# Design review: a nanobody against a Lactobacillales bacteriocin immunity protein

Target, the bacteriocin immunity protein: MVKISKESQLIEEISGLIDNSNISTQELEILSNAKNKLEQKKYTPKVIAELKSDLAPLARNLSLSKDVVSFYARLSQEFIDRGQRGMWIFPTR

Starting nanobody, numbered sequentially along the chain: ELQLVESGGGLVQAGGSLTVSCAASGFAGIRYRMGWSRQAPGKERELVAMIATNGGTNYADTVEGRFTISRDNAKNTLYLQMNSLKPEDTAMYYCVAYIVGGITARVPSSNYWGQGTQVTVSG

Predicted complex (target, then binder):
């Protein structure tokens, strides 16, 4: 089984956000929980769906920090629900 | 070997002040953020304050203006100064560390919690 780089890239992006002093306490808890689940090898599409669901109320309330807004937008378009971008998710070459 | 040990909890009258502290040990060479989380009986836990390595702080709305988080880097000790305490602040207060890097054999979890220190605010 080939480990996809998508999971590792996602963990790295979340780690950068957790290190960022400009995120809220709510954002830190949501992001840390998702990182923990990915590191414990939970099913990635489910973790992403839960992460999007947890961030959605903050997005609706305009409460997401700038860097998390950008992350949330990419997460909604790049990682799961857009099959049109599947080319760059190839198993490692 | 990674340990967080809280102290300073107790009984205080409403309107009073209290400082709790957390000693962190075993975290040398590990990047992490620290904060304070609380849990009252029958309630969900709530992260009320956090501090970044650069000193930046963030607070939950429920405590902003009343609580102050600070850190003594030389002693690896985190503090929470709680002023204008209300009965609603009654909870077990936990020191938490959120690991920034990946987990390893030495660091098997993405977050760590102390045993907690009880703060009780009487009206």
């Amino acid at each position: 089984m080939v480990k996809i780089s998508k999971e590792s890239q996602l963990i790295e992006e979340i780690s950068g956000l957790i290190d960022n002093s400009n995120i809220s306490t709510q954002e830190l808890e949501i992001l840390s929980n998702a990182k923990n689940k990915l590191e414990q090898k939970k099913y990635t599409p489910k973790v992403i769906a839960e992460l999007k669901s947890d961030l959605a109320p903050l997005a609706r309330n305009l409460s997401l920090s700038k860097d998390v807004v950008s992350f949330y937008a990419r997460l909604s378009q790049e990682f799961i629900d857009r099959g049109q971008r599947g080319m760059w998710i190839f198993p490692t070459r | 070997e990674l340990q967080l040990v809280e102290s300073g909890g107790g009984l205080v009258q409403a309107g009073g002040s209290l400082t709790v502290s957390c000693a962190a040990s075993g975290f040398a060479g590990i990047r992490y953020r620290m904060g304070w989380s609380r849990q009252a009986p029958g309630k969900e836990r709530e992260l009320v304050a956090m501090i970044a390595t650069n000193g930046g702080t963030n607070y939950a709305d429920t405590v902003e203006g009343r609580f102050t988080i600070s850190r003594d880097n030389a002693k690896n000790t985190l503090y929470l100064q709680m002023n204008s305490l209300k009965p609603e602040d009654t909870a077990m207060y936990y020191c938490v560390a959120y690991i920034v890097g990946g987990i390893t054999a030495r660091v098997p979890s993405s977050n760590y919690w102390g045993q907690g220190t009880q703060v009780t605010v009487s009206g």

All structures and outcomes here are a structural model's predictions, plausible but never checked by measurement.

1. R33V in CDR1 and G101Y in CDR3 together underperformed the starting design in silico. The binder's Arg33 had hydrogen-bonded to the target backbone at Ile18 and Asn20 and rested against Asp19, while Gly101 had made a backbone hydrogen bond to target Lys35. The variant could not be placed reliably, and neither edit could be blamed alone. The starting design remained the incumbent.

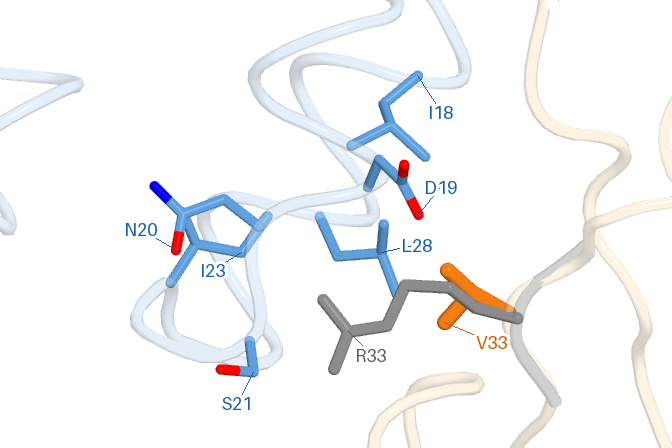
R33V, laid onto the earlier pose near target Ile18, Asp19 and Asn20, with the old side chain gray, the new one orange and target residues blue. Here and below, any dashes link polar atoms that lie close in one sampled model; the text counts only contacts that most of the models share.

2. With I99D, G101E and S110L in CDR3, the modelled interaction got weaker. The backbones of Ile99 and Gly101 had bonded to target Lys35, and Ser110 had touched target Asn36 and hydrogen-bonded to Glu39. Leucine has no hydroxyl to offer, and the new acids may have been repelled by Glu39, although no dependable pose emerged to check either idea.

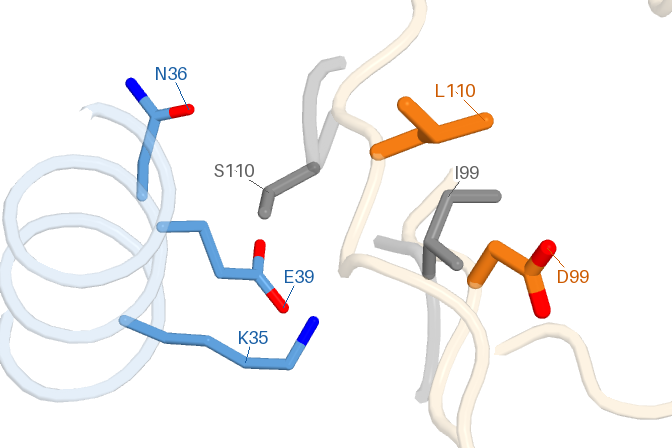
S110L and I99D, overlaid on the earlier pose beside target Lys35, Asn36 and Glu39.

3. The CDR3 edits Y98T, I103V and S109Y were expected to hurt. Tyr98 had lain against target Leu28 and Ser32, Ile103 had met target Glu39, and Ser109 had only grazed target Asn36. Shrinking the first two side chains plausibly cost packing, but the new arrangement was uncertain.

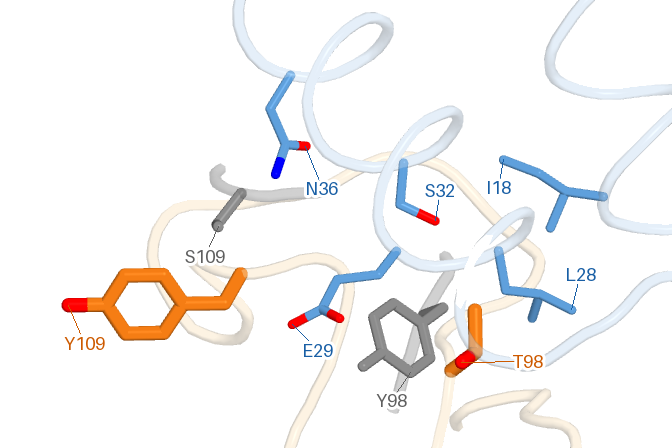
Y98T and S109Y with target Leu28, Ser32 and Asn36.

4. Combining G102S, P108G and S110Y in CDR3 weakened the modelled interaction. Gly102 had only brushed target Glu39, and Pro108 had no lasting contact. Tyrosine may have been too large to preserve Ser110's hydrogen bond to that glutamate, and replacing proline with glycine may have loosened the loop. Without a trustworthy pose, both remained conjecture.

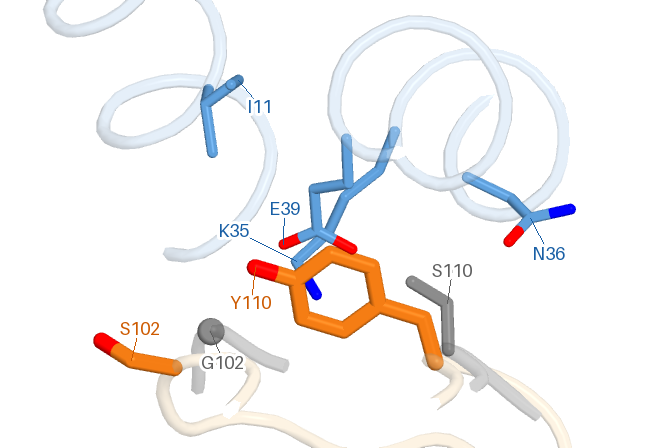
S110Y and G102S, superimposed on the earlier pose near target Asn36 and Glu39.

5. Y98W with I103L performed about as well as the incumbent in silico and was not kept. In CDR3, Trp98 still met target Leu28 but no longer Ser32, and Leu103 preserved the packing against target Glu39. The binder's Thr53 gained packing and hydrogen bonding with target Asp19. Side chains of similar character seemed to be tolerated here.

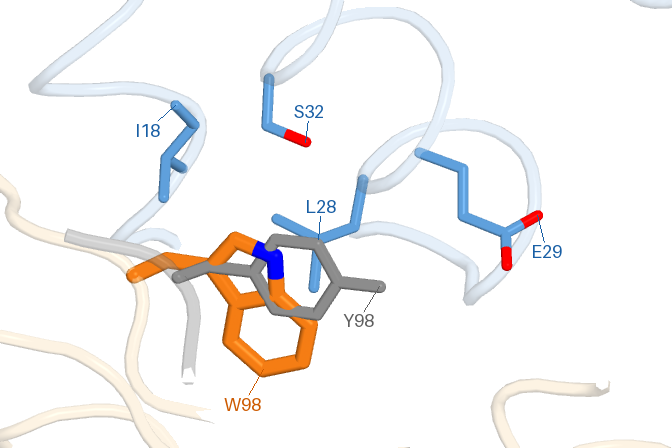
Y98W with target Leu28, Glu29 and Ser32.

6. A variant carrying N58Y in CDR2 and I99W in CDR3 underperformed in silico. Asn58 had sat lightly against target Ser21, Ile23 and Thr25, and Ile99 had bonded to target Lys35 through its backbone. Either large ring might have been hard to accommodate, but the predicted complex was too uncertain to tell.

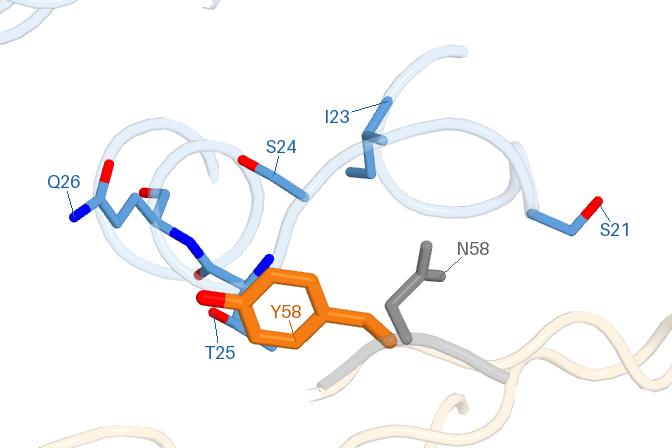
N58Y, laid onto the earlier pose beside target Ser21, Ile23 and Thr25.

7. N58D and V100A were jointly expected to hurt. Val100 in CDR3 had packed against target Asp19 and made a backbone hydrogen bond to Ser15. Alanine offers less packing surface, and aspartate at binder position 58 adds a charge that is costly to bury. Either could have mattered, though the variant found no reliable placement.

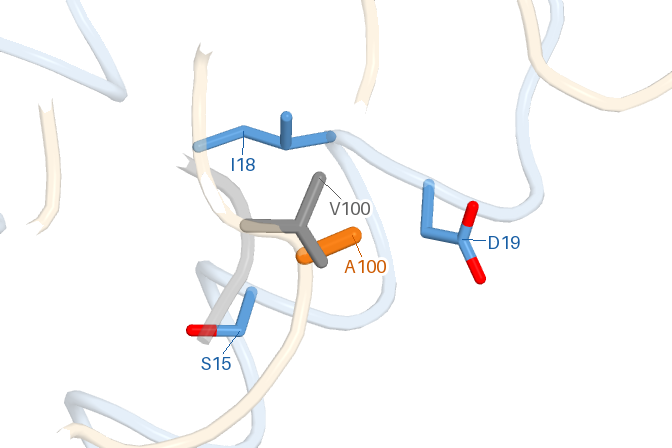
V100A with target Ser15, Ile18 and Asp19.

8. N58Q and S109Q left the modelled interaction essentially unchanged. The longer Gln58 reached the backbone of target Ile23 with a hydrogen bond, whereas Gln109 lost serine's faint contact with target Asn36. Elsewhere, Thr53 gained a hydrogen bond to target Asp19, and framework Leu47 stopped packing against target Glu29. Gains and losses may have cancelled, and the incumbent stayed.

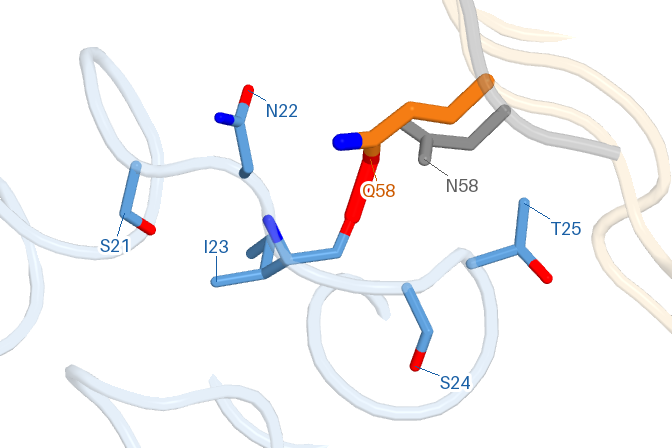
N58Q with target Ile23, Ser24 and Thr25.

9. The modelled interaction weakened under A52L, I103P and S110N. Ala52 in CDR2 had fitted against target Ser21, while Ile103 and Ser110 in CDR3 had both engaged target Glu39. Crowding by leucine, a backbone constrained by proline or altered hydrogen bonding by asparagine could each have contributed. The new contacts could not be established.

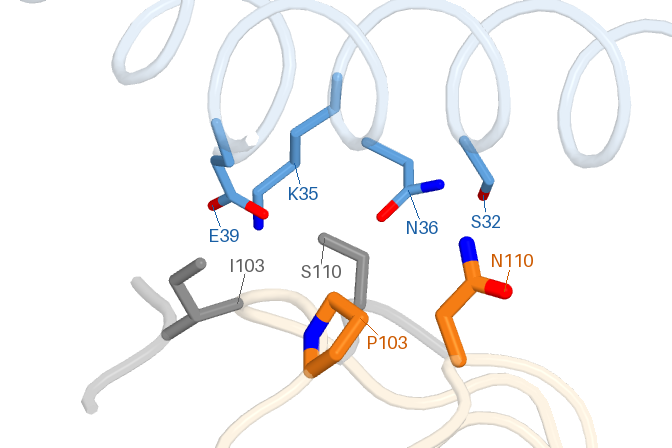
S110N and I103P with target Asn36 and Glu39.

10. N54S, Y98F and I99T underperformed as a set in silico. Asn54 in CDR2 had only skimmed target Ser21. In CDR3, phenylalanine retained the ring that had met target Leu28 and Ser32, and threonine could in principle keep the backbone bond to target Lys35. The old contacts did not explain the result, and no credible new pose was available.

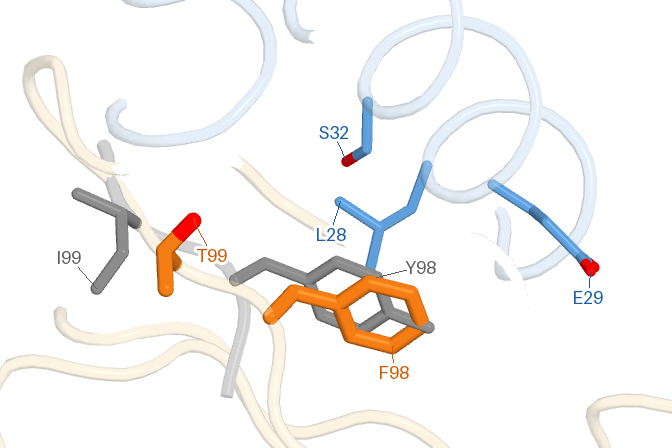
Y98F and I99T with target Leu28, Glu29 and Ser32.

11. R33T alone was expected to make little difference. Thr33 hydrogen-bonded to target Asp19 in place of arginine's bonds to the target backbone. The binder's Thr53 also bonded to Asp19, and Ala52 shifted there from target Ser21, while CDR3 lost Val100's bond to target Ser15 and Ile103's packing against target Glu39. Arginine thus appeared dispensable, but the edit was not carried forward.

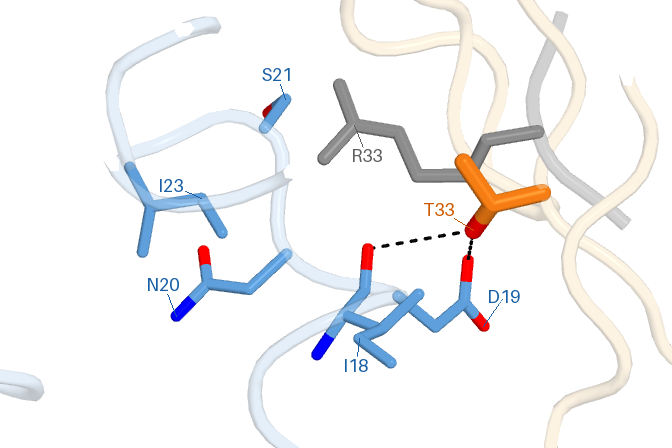
R33T with target Ile18, Asp19 and Asn20.

12. G102R made the modelled interaction far stronger, and this variant became the incumbent. Where glycine in CDR3 had hardly reached target Glu39, Arg102 packed against target Ile11 and formed a salt bridge with Glu12. The neighbouring binder residue, Ile103, gained a backbone hydrogen bond to target Glu39. Arginine probably suited this helical patch because its long aliphatic stem can cover a hydrophobic side chain while its charged tip reaches a nearby acid.

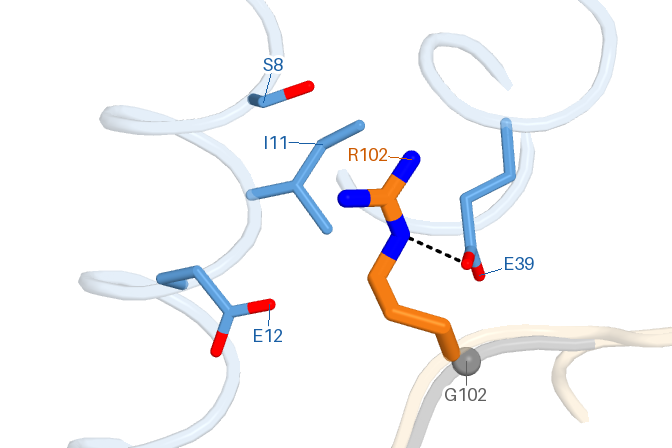
G102R with target Ile11, Glu12 and Glu39.

13. R33S and A52N together outperformed the incumbent in silico, and both were kept. Ser33 gave up arginine's hydrogen bonds and only grazed target Ile18, while Asn52 traded alanine's packing against target Ser21 for light contact with Asp19 and Ser21. The benefit may have been indirect: Leu47 gained a backbone hydrogen bond to target Thr25 and Thr53 bonded to target Asp19, although Met50 lost target Ser24. That Thr53 bond had also appeared in neutral variants, so it was unlikely to be the whole explanation.

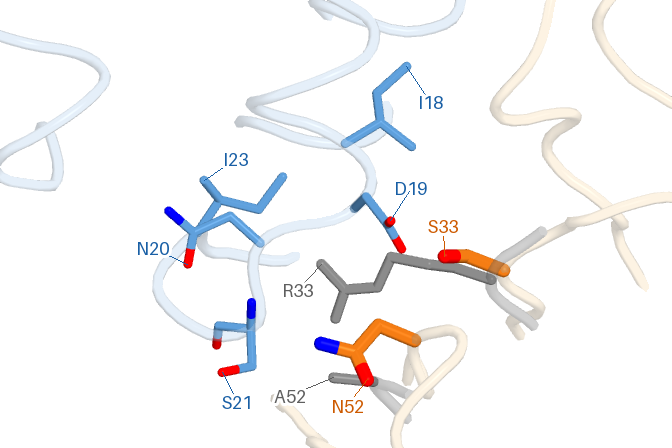
R33S and A52N with target Ile18, Asp19 and Ser21.

14. S33V, A105P and P108R were expected to help, and all three entered the incumbent. Val33 packed against target Ile18, a hydrophobic pairing that serine could not supply. In CDR3, position 105 had no persistent contact before or after, and Arg108 lost proline's backbone hydrogen bond to target Gln40, keeping only a glancing touch. Valine offered the most visible explanation, but its effect was not isolated, and it had underperformed alongside G101Y on the starting design.

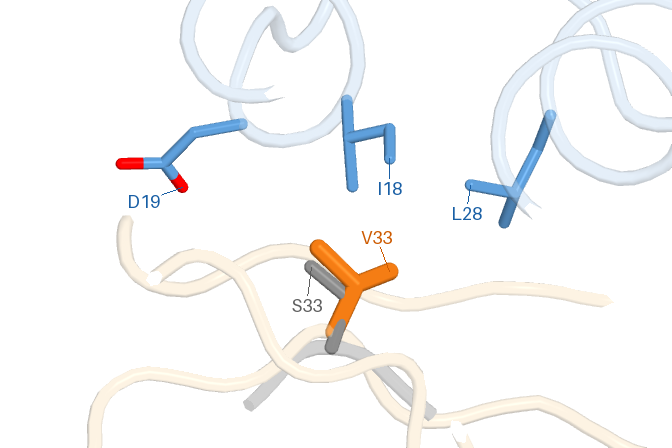
S33V with target Ile18, Asp19 and Leu28.

15. Adding I103P and N111E in CDR3 made the modelled interaction weaker, so neither was retained. Pro103 still lay against target Glu39 but lost the backbone hydrogen bond, consistent with proline's lack of an amide hydrogen. Arg102 also came away from target Ile11. Glu111 gained packing and a hydrogen bond at target Ser32, which asparagine had scarcely reached, but this apparently did not compensate.

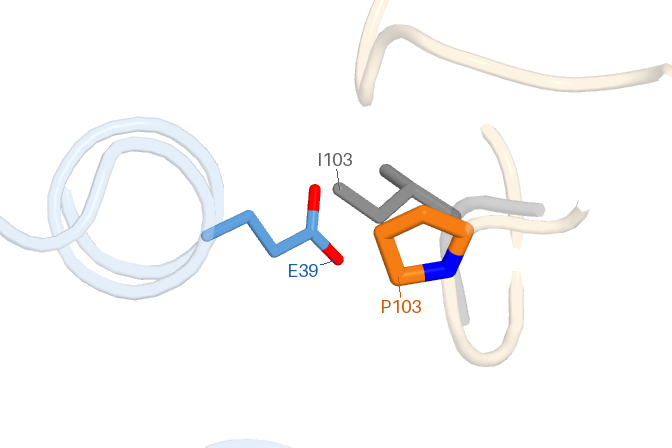
I103P with target Glu39.

16. The combination of V33T, I103R and P105V underperformed the incumbent in silico. Thr33 exchanged packing against target Ile18 for a hydrogen bond to its backbone. Arg103 bonded to target Asn36 and formed a salt bridge with Glu39, but lost the backbone bond to that glutamate. Val105, like proline, made no stable contact. The binder's Asn52, Ser110 and Asn111 also gained hydrogen bonds, suggesting that added polar contacts were worth less than the packing and backbone bond given up.

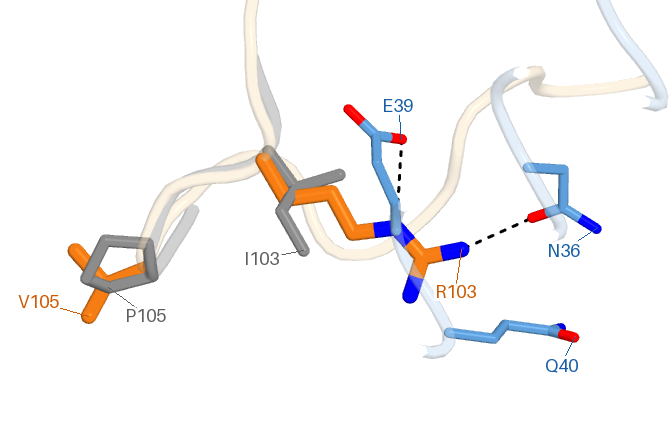
I103R and P105V with target Asn36, Glu39 and Gln40.

Variant 14 was the best overall. It differed from the start by R33V, A52N, G102R, A105P and P108R, far outperformed it in silico, and had a confidently predicted interface.

Final sequence: ELQLVESGGGLVQAGGSLTVSCAASGFAGIRYVMGWSRQAPGKERELVAMINTNGGTNYADTVEGRFTISRDNAKNTLYLQMNSLKPEDTAMYYCVAYIVGRITPRVRSSNYWGQGTQVTVSG

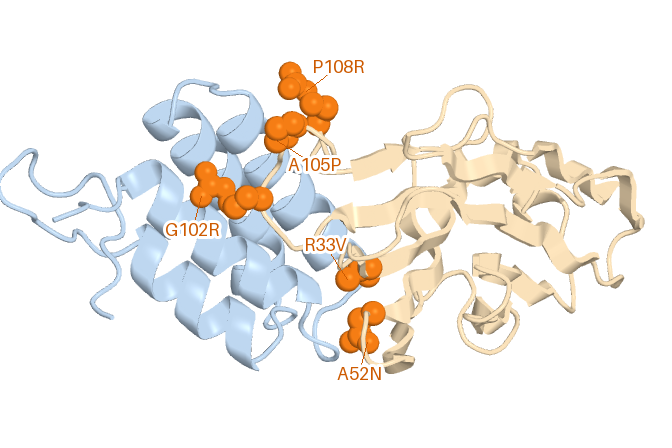
The whole final complex, with the target pale blue, the binder pale orange and side chains that differ from the start as orange spheres.

The predictions most clearly favored arginine at binder position 102, covering target Ile11 and pairing with a target acid (Glu12 at first, Glu39 in the final complex). Around it, CDR3 used backbone hydrogen bonds: Ile99 and Gly101 to target Lys35, Val100 to target Ser15, and Ile103 to target Glu39. An aliphatic residue appeared to suit position 103, and the small, polar Ser110 fitted beside target Asn36 and Glu39.

Elsewhere, the favored design set hydrophobic Leu47 and Met50 and aromatic Tyr98 around target Leu28, with compact Val33 against target Ile18 and Asn52 against target Ser21. Arg31 supplied a positive charge and Thr53 a hydrogen bond for target Asp19, while Asn58 bonded to the target backbone at Ile23.

The predictions disfavored variants that put proline or arginine at binder position 103, removed the ring at 98, or replaced Ile99, Val100, Gly101 or Ser110. Those edits all came in combinations, so they are cautions rather than individual verdicts. Extra polar contacts were not favored when they came at the cost of hydrophobic packing and the CDR3 backbone bond to target Glu39.